# Nanobody mutations against a CBS domain-containing protein

The target is a CBS domain-containing protein from Chloroflexota, and the sequence used here may be one domain of it. Its binding site spans helical segments and the loop between them, mixing aromatic and charged side chains.

Target sequence: MANYHLRARDIMQTDLATILPEHTVQDAAALMRHHGVRSLIVEQESGDDAYGIITYADIVDKVLAYGFNPAEMRVDEIMTKPVIMVNPAMKVEMIARLFANSNIGHAPVIEADKIIGMVSMTDLITEVITEPE

Starting nanobody: QVKLEESGGGLVQAGRSLRLSCAASEHTISSPIMGWFRQAPGKERESVAVILKLSSATSYADSVKGRFTISRDNAKKTLYLQMNSLKPEDTAVYYCAADKKFTRDWESWGQGTQVTVSS

Predicted complex (target, then binder):
Amino acid sequence: MANYHLRARDIMQTDLATILPEHTVQDAAALMRHHGVRSLIVEQESGDDAYGIITYADIVDKVLAYGFNPAEMRVDEIMTKPVIMVNPAMKVEMIARLFANSNIGHAPVIEADKIIGMVSMTDLITEVITEPE
Amino acid sequence: QVKLEESGGGLVQAGRSLRLSCAASEHTISSPIMGWFRQAPGKERESVAVILKLSSATSYADSVKGRFTISRDNAKKTLYLQMNSLKPEDTAVYYCAADKKFTRDWESWGQGTQVTVSS
Repeated sequence: MANYHLRARDIMQTDLATILPEHTVQDAAALMRHHGVRSLIVEQESGDDAYGIITYADIVDKVLAYGFNPAEMRVDEIMTKPVIMVNPAMKVEMIARLFANSNIGHAPVIEADKIIGMVSMTDLITEVITEPE
Repeated sequence: QVKLEESGGGLVQAGRSLRLSCAASEHTISSPIMGWFRQAPGKERESVAVILKLSSATSYADSVKGRFTISRDNAKKTLYLQMNSLKPEDTAVYYCAADKKFTRDWESWGQGTQVTVSS
């Protein structure tokens, strides 16, 4: 059974972590571990109003799979910018369609130009799909 | 159209050095990752060295670490491979390549340059 009435605000994680684009991939991995998250919001640079995102998958696919030293790589080399965002009222079915159509697994939740949360595929599965009896 | 063109190959004695060059188009030199590959007769093509555009971070095959150095000059639109202390086992056709998607599909390849190391 699935709770399709839920919205982004109902399932999002609010313990957010951000990183600067010039920080290292090693810094990103450490911050992800410290906060228990698989994605980080990448801050805007001066004169640029777009946010980015760096994910666990980016690090595996773009760093480890090539044998690079993550301490020598910058976040902005492998991040996605601009990041695809959702509004807090978006229903979970629409979020799932957005993820499927865009091949993404994480999206920040934005309200009044502020990032208030993050929704992931894990949130969709764990919060929307009810356990069998 | 030629997007990548290797040069600098040839016959060289073991223990000597060669420097390979790869001329890239404006579009191709913008790739976030470029690399050198090689293929010996009867073997699969293997990665030799890769380099990132922004940080200039590198990764090398174990068989060439400490002997080969990859570099890129974005102003000259050229990728280099400095090969020192050459061994007969380094004999191969060397290719430069670019990968815009980080997929390891390596969309752009040069024609290759032969390196032959004699003992």

The target's Asp61, Lys62, Tyr66 and Glu77 lie in helices, while Gly67, Phe68, Glu72 and Met73 lie in the loop. At the start, the nanobody's CDR3 gathers around target Tyr66, its CDR2 covers target Phe68 and Glu77, and its CDR1 reaches the two aromatic rings. Residues are numbered sequentially along each chain, not by an antibody scheme.

All structures and outcomes here come from computation, not from experiment. Each mutant is built on and compared with the current lead, the best design up to that point.

## Leu54Gln and Phe102Asp

Combining Leu54Gln in CDR2 with Phe102Asp in CDR3 gives a mutant that scores far below the starting design. Originally, binder Leu54 rests against target Glu77, and binder Phe102 against target Lys62 and Tyr66. The mutant cannot be placed reliably on the target, so its contacts are unknown. Trading hydrophobic side chains for polar ones probably removes useful packing, though either mutation could be responsible.

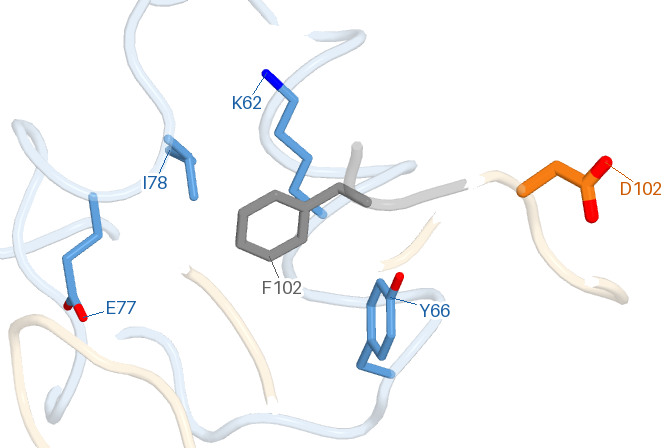
Phe102Asp is laid onto the earlier pose, with the old side chain in gray, the new one in orange, and target Lys62, Tyr66, Glu77 and Ile78 in blue. The close-ups each come from a single predicted structure, whose polar contacts are dashed; the text follows the consensus of the predictions, so the two can differ.

## Ile33Met and Phe102Tyr

With Ile33Met in CDR1 and Phe102Tyr in CDR3, the nanobody scores far below the start. Binder Ile33 normally lies against target Tyr66 and Phe68, so both mutated positions border the same tyrosine. No dependable binding mode emerges. Methionine adds length and flexibility and tyrosine adds a hydroxyl, but their effects cannot be separated.

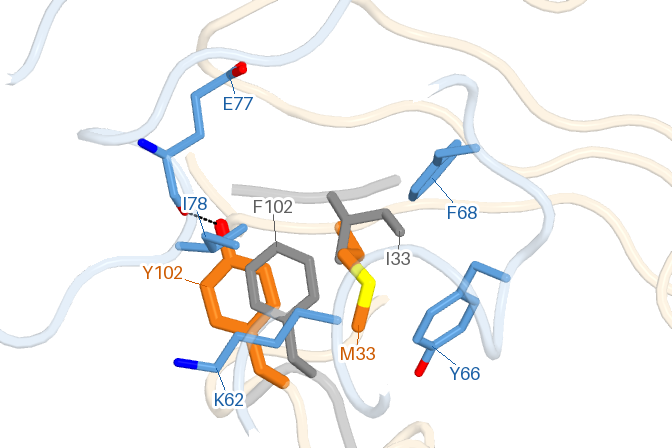
Phe102Tyr and Ile33Met appear with target Lys62, Tyr66, Phe68, Glu77 and Ile78.

## Ser55Glu and Ser59Thr

The CDR2 pair Ser55Glu and Ser59Thr scores about level with the start and is not kept. Binder Ser55 hydrogen-bonds to target Glu77, which Glu55 only grazes. Binder Thr59 still meets target Phe68 but lacks the serine's hydrogen bonds to the backbone of target Tyr66 and Gly67. New contacts nearby may compensate: binder Leu54 reaches target Asp76, while binder Ser56 touches target Arg74 and forms a backbone hydrogen bond to Glu77.

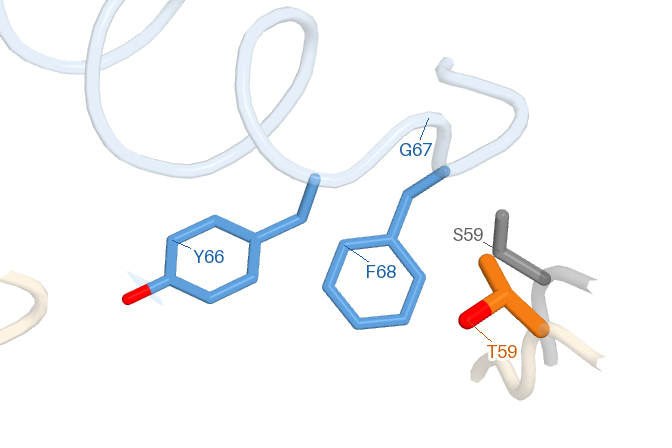
Ser59Thr is shown beside target Tyr66, Gly67 and Phe68.

## Thr103Val

On its own, Thr103Val in CDR3 scores far below the start. Binder Thr103 makes only glancing contact with target Tyr66, yet the valine mutant has no trustworthy pose. The contacts do not explain so large a loss. Because valine replaces threonine's hydroxyl with a methyl group, the loop may need a polar side chain here.

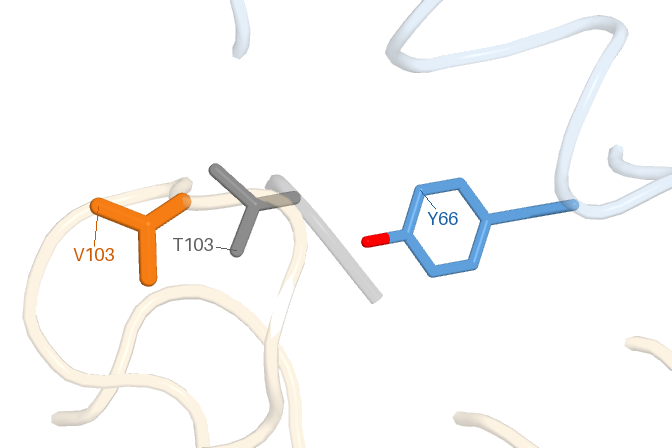
Thr103Val is overlaid on the earlier pose near target Tyr66.

## Ser59Phe and Phe102Tyr

Ser59Phe together with Phe102Tyr scores far below the start, and the mutant's position on the target is uncertain. Phenylalanine cannot reproduce the hydrogen bonds from binder Ser59 to the backbone of target Tyr66 and Gly67, and it may crowd target Phe68. The added hydroxyl at binder position 102, next to target Lys62 and Tyr66, could equally be at fault.

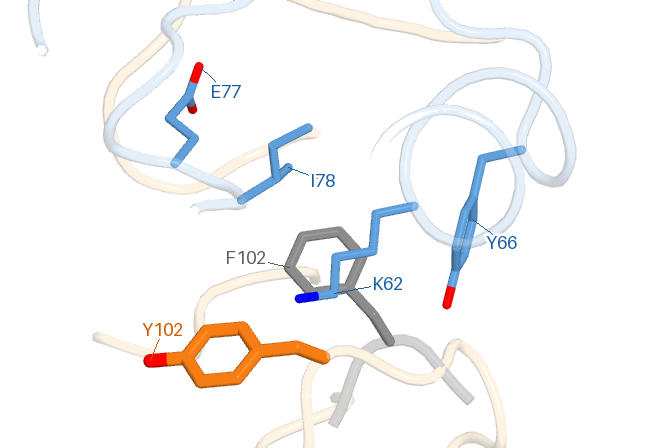
Phe102Tyr is placed on the earlier pose among target Lys62, Tyr66, Glu77 and Ile78.

## Thr103Asp

Thr103Asp in CDR3 scores above the start and becomes the current lead. Where threonine hardly reaches target Tyr66, binder Asp103 makes a backbone hydrogen bond to it. Binder Ser59 also settles against target Gly67, and binder Phe102 against target Ile78. Since the new bond uses the backbone, aspartate may act by favoring a loop shape that fits the target. This agrees with the preference for polarity suggested by valine.

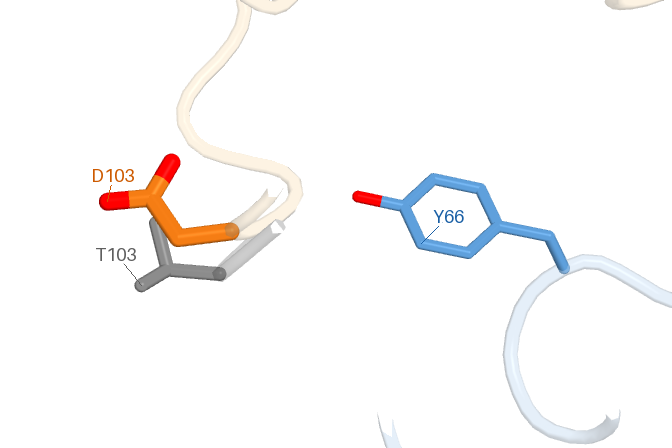
Thr103Asp is drawn next to target Tyr66.

## Leu52Thr and Ser55His

Adding Leu52Thr and Ser55His in CDR2 produces a mutant that scores above the current lead and replaces it. Binder Leu52 lies against target Phe68, Met73 and Glu77, whereas threonine gives up Met73 and adds a hydrogen bond to Glu77. At binder position 55, histidine drops serine's bond to the target Glu72 backbone and its side-chain bond to Glu77, keeping the backbone bond to Glu77. The ring rests on target Arg74, Asp76 and Glu77 and hydrogen-bonds to the first two. Histidine can both donate and accept hydrogen bonds, which may suit this patch of mixed charge, though neither mutation can be credited alone.

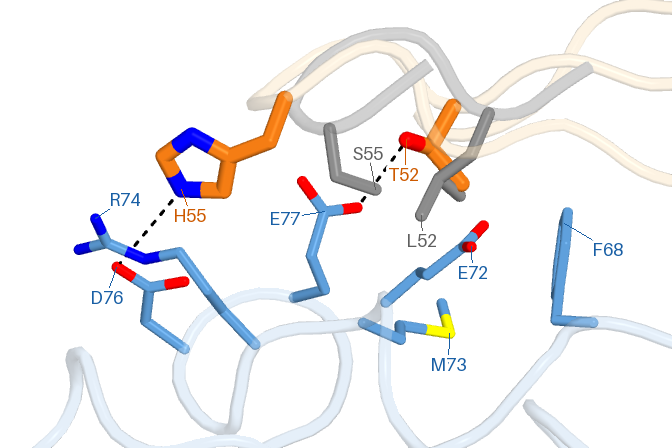
Ser55His and Leu52Thr are shown with target Phe68, Glu72, Met73, Arg74, Asp76 and Glu77.

## Asp99Ile

In CDR3, Asp99Ile scores far below the current lead. Binder Asp99 hydrogen-bonds to target Tyr66, while isoleucine only brushes that residue and Lys62. Packing is also lost between binder Ile33, Ser59 and Phe102 and target Tyr66, Gly67 and Lys62, respectively. Binder Val50 gains a contact with Tyr66 and binder Trp106 a hydrogen bond to it, but these apparently cannot stand in for the carboxylate.

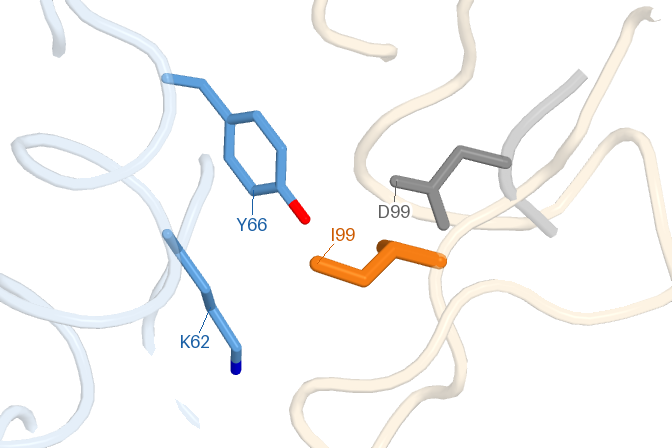
Asp99Ile appears beside target Lys62 and Tyr66.

## Asp99Tyr and Phe102Tyr

The mutant carrying Asp99Tyr and Phe102Tyr scores far below the current lead, and the nanobody shifts on the target. Binder Tyr99 leans on target Lys62 instead of bonding to Tyr66. Binder Tyr102 leaves target Lys62, Tyr66 and Ile78 and just skims target Asn103. Despite a new salt bridge from binder Arg104 to target Asp61, the arrangement costs binder Ile33 and Asp103 their contacts with Tyr66. The two larger side chains probably do not fit the original pose together.

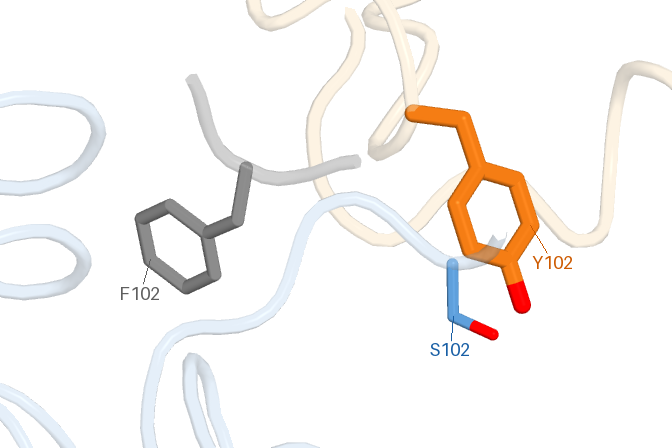
Phe102Tyr is shown near target Ser102, with the old binder laid onto the new pose.

## Ile33Ser and Thr58Ser

Ile33Ser with Thr58Ser scores about the same as the current lead, which stays in place. Binder Ser33 retains only a faint touch on target Tyr66, where isoleucine covers both Tyr66 and Phe68. Binder position 58, in CDR2, scarcely reaches target Phe68 with either side chain. Binder Val50 gains contact with Tyr66, perhaps offsetting the lost packing.

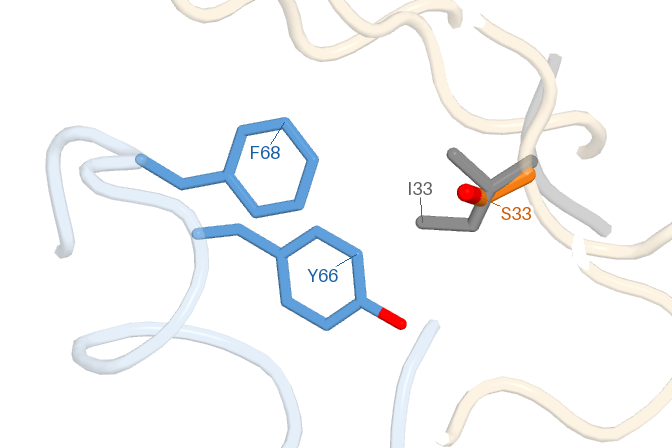
Ile33Ser is drawn with target Tyr66 and Phe68.

## Ile33Trp

Ile33Trp scores far below the current lead. Tryptophan keeps isoleucine's contacts with target Tyr66 and Phe68 and extends to Lys62, Met73 and Ile78. However, binder Phe102 loses target Tyr66 and Ile78, and binder Ser59 no longer rests against target Gly67. The large ring seems to take space that Phe102 uses to better effect.

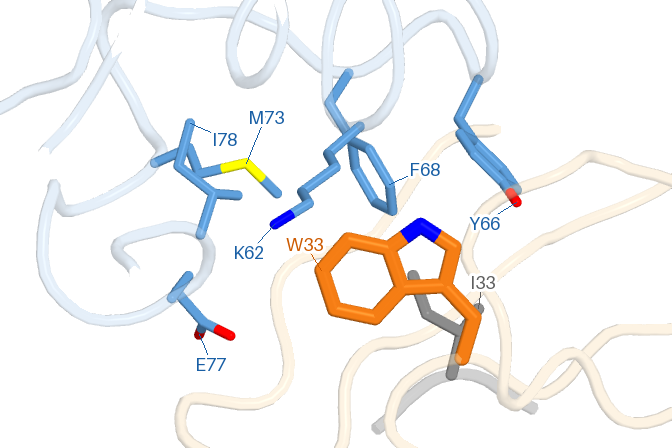
Ile33Trp is shown among target Lys62, Tyr66, Phe68, Met73, Glu77 and Ile78.

## Asp99Lys

The charge reversal Asp99Lys scores below the current lead. Like aspartate, lysine hydrogen-bonds to target Tyr66, and it also lies against that residue. Keeping this bond may be why the loss is milder than with isoleucine. The cost seems to fall nearby: binder Phe102 loses target Ile78, and binder Arg104 loses its contact with target Ala65 and its bond to the Asp61 backbone.

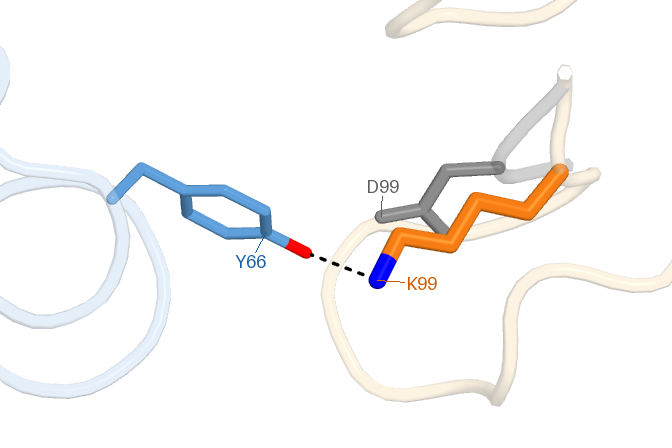
Asp99Lys appears next to target Tyr66.

## Phe102His

With Phe102His alone, the nanobody scores far below the current lead. Phenylalanine sits against target Lys62, Tyr66 and Ile78, while the histidine mutant has no reliable placement. A smaller, more polar ring probably matches this largely nonpolar surface poorly, consistent with the double mutants that put aspartate or tyrosine here.

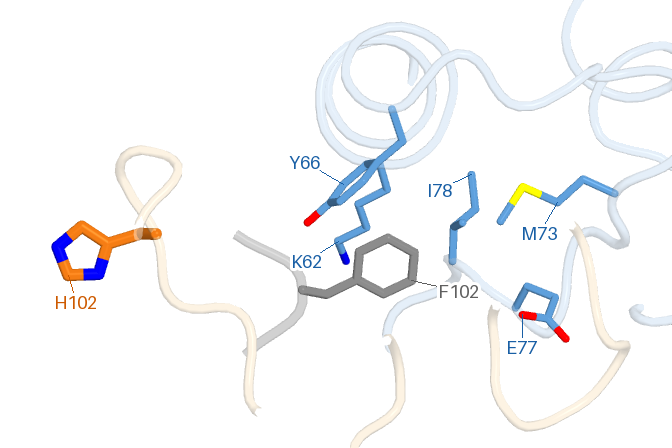
Phe102His is overlaid on the earlier pose with target Lys62, Tyr66, Met73, Glu77 and Ile78.

## His55Glu

His55Glu in CDR2 scores far below the current lead. Glutamate keeps the backbone bond to target Glu77 but loses histidine's packing and its bonds to Arg74 and Asp76. Binder Ser56 and Ala57 pick up target Glu77 and Met73, respectively, without making up the difference. Glutamate was tolerated in place of serine in an earlier pair, so losing histidine may matter more than adding a negative charge near two acids.

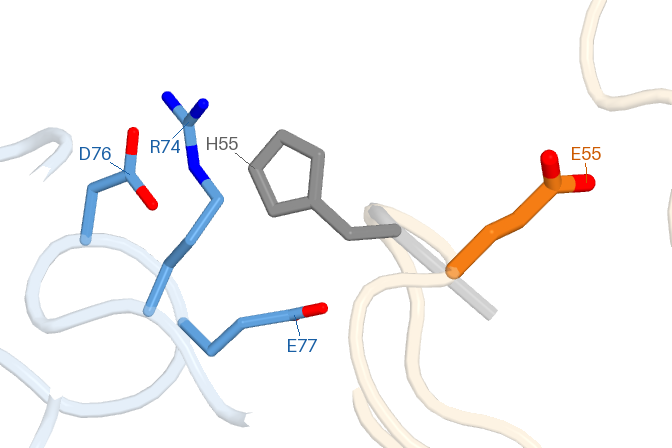
His55Glu is shown beside target Arg74, Asp76 and Glu77.

## Thr52Val and His55Arg

Pairing Thr52Val with His55Arg yields a mutant that scores far below the current lead. Binder Val52 regains target Met73 but has no hydroxyl to bond with Glu77. Binder Arg55 loses the hydrogen bonds to target Arg74 and Asp76 and brings its positive charge close to Arg74. Both the missing bonds and the repulsion could contribute.

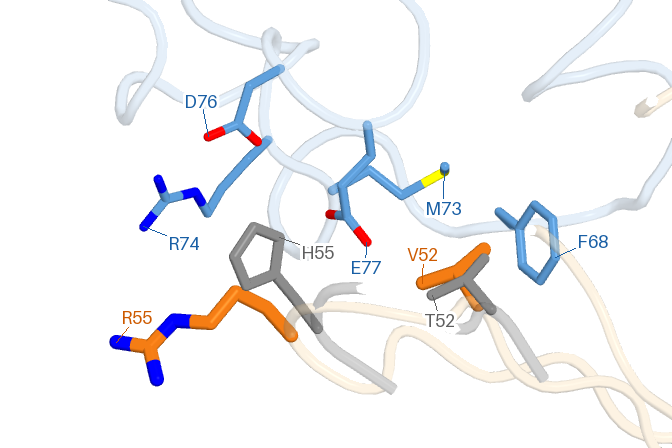
His55Arg and Thr52Val appear with target Phe68, Met73, Arg74, Asp76 and Glu77.

## Leu54Thr

The single mutation Leu54Thr scores far below the current lead. Threonine exchanges leucine's packing against target Glu77 for a hydrogen bond. Meanwhile, binder Thr52 loses both its bond and its packing with Glu77, and binder His55 loses its bond to target Asp76. The new hydroxyl may compete with a more favorable network.

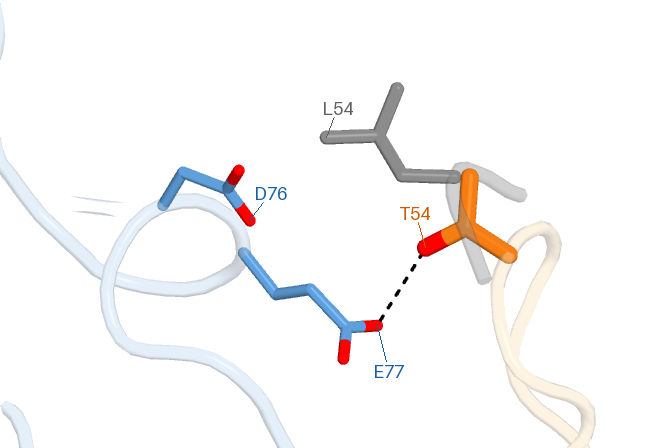
Leu54Thr is drawn near target Asp76 and Glu77.

## Ile33Val

Ile33Val in CDR1 scores above the current lead and takes its place. One carbon smaller than isoleucine, valine stays against target Tyr66 and lets go of Phe68. No new contact accounts for the gain. Given the results with serine and tryptophan, a compact hydrophobic side chain may support Tyr66 while leaving room for its neighbors.

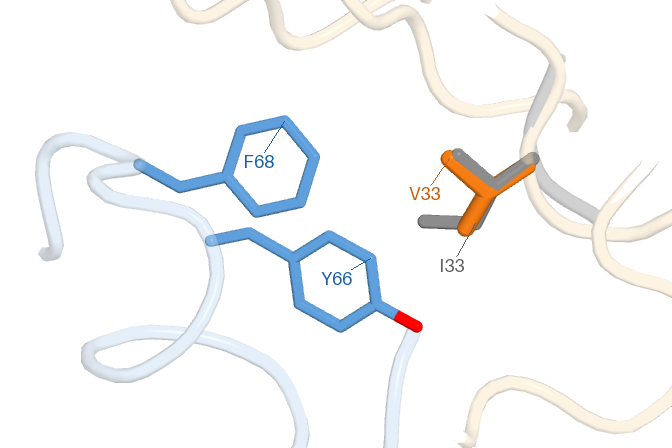
Ile33Val is shown with target Tyr66 and Phe68.

## Ile33Val, Leu52Thr, Ser55His and Thr103Asp together

The best design overall carries these four mutations. It scores far above the start, and its interface is predicted with confidence.

Final nanobody: QVKLEESGGGLVQAGRSLRLSCAASEHTISSPVMGWFRQAPGKERESVAVITKLHSATSYADSVKGRFTISRDNAKKTLYLQMNSLKPEDTAVYYCAADKKFDRDWESWGQGTQVTVSS

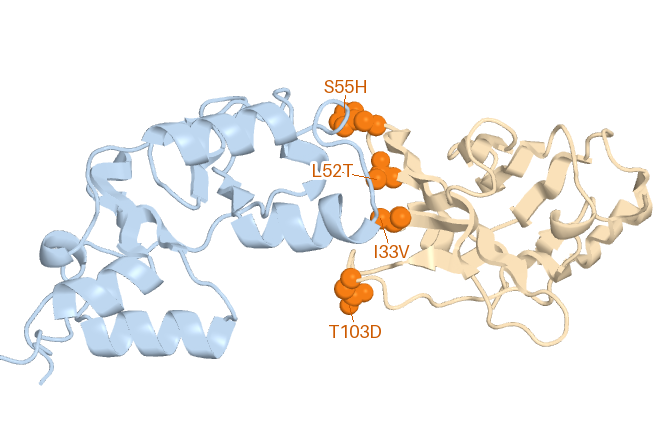
The whole final complex shows the target in pale blue and the binder in pale orange, with side chains that differ from the start as orange spheres.

## What this target wants from a binder

The predictions favor a binder that surrounds target Tyr66. In CDR3, that means phenylalanine at 102 against target Lys62, Tyr66 and Ile78, aspartate at 99 for a side-chain hydrogen bond, and aspartate at 103, which bonds through its backbone. Binder Arg104 and Trp106 also contact the tyrosine, though neither is varied. A compact valine suits binder position 33, and binder Ser59 bonds to the adjacent target backbone.

Around target Arg74, Asp76 and Glu77, the predictions favor a CDR2 with threonine's hydroxyl at 52, a nonpolar leucine at 54 and histidine at 55. They disfavor more polar replacements for binder Phe102 or Leu54, a bulky ring at 33, valine at 103, glutamate or arginine in place of His55, and side chains at 99 that give up the bond to Tyr66 or disturb nearby contacts.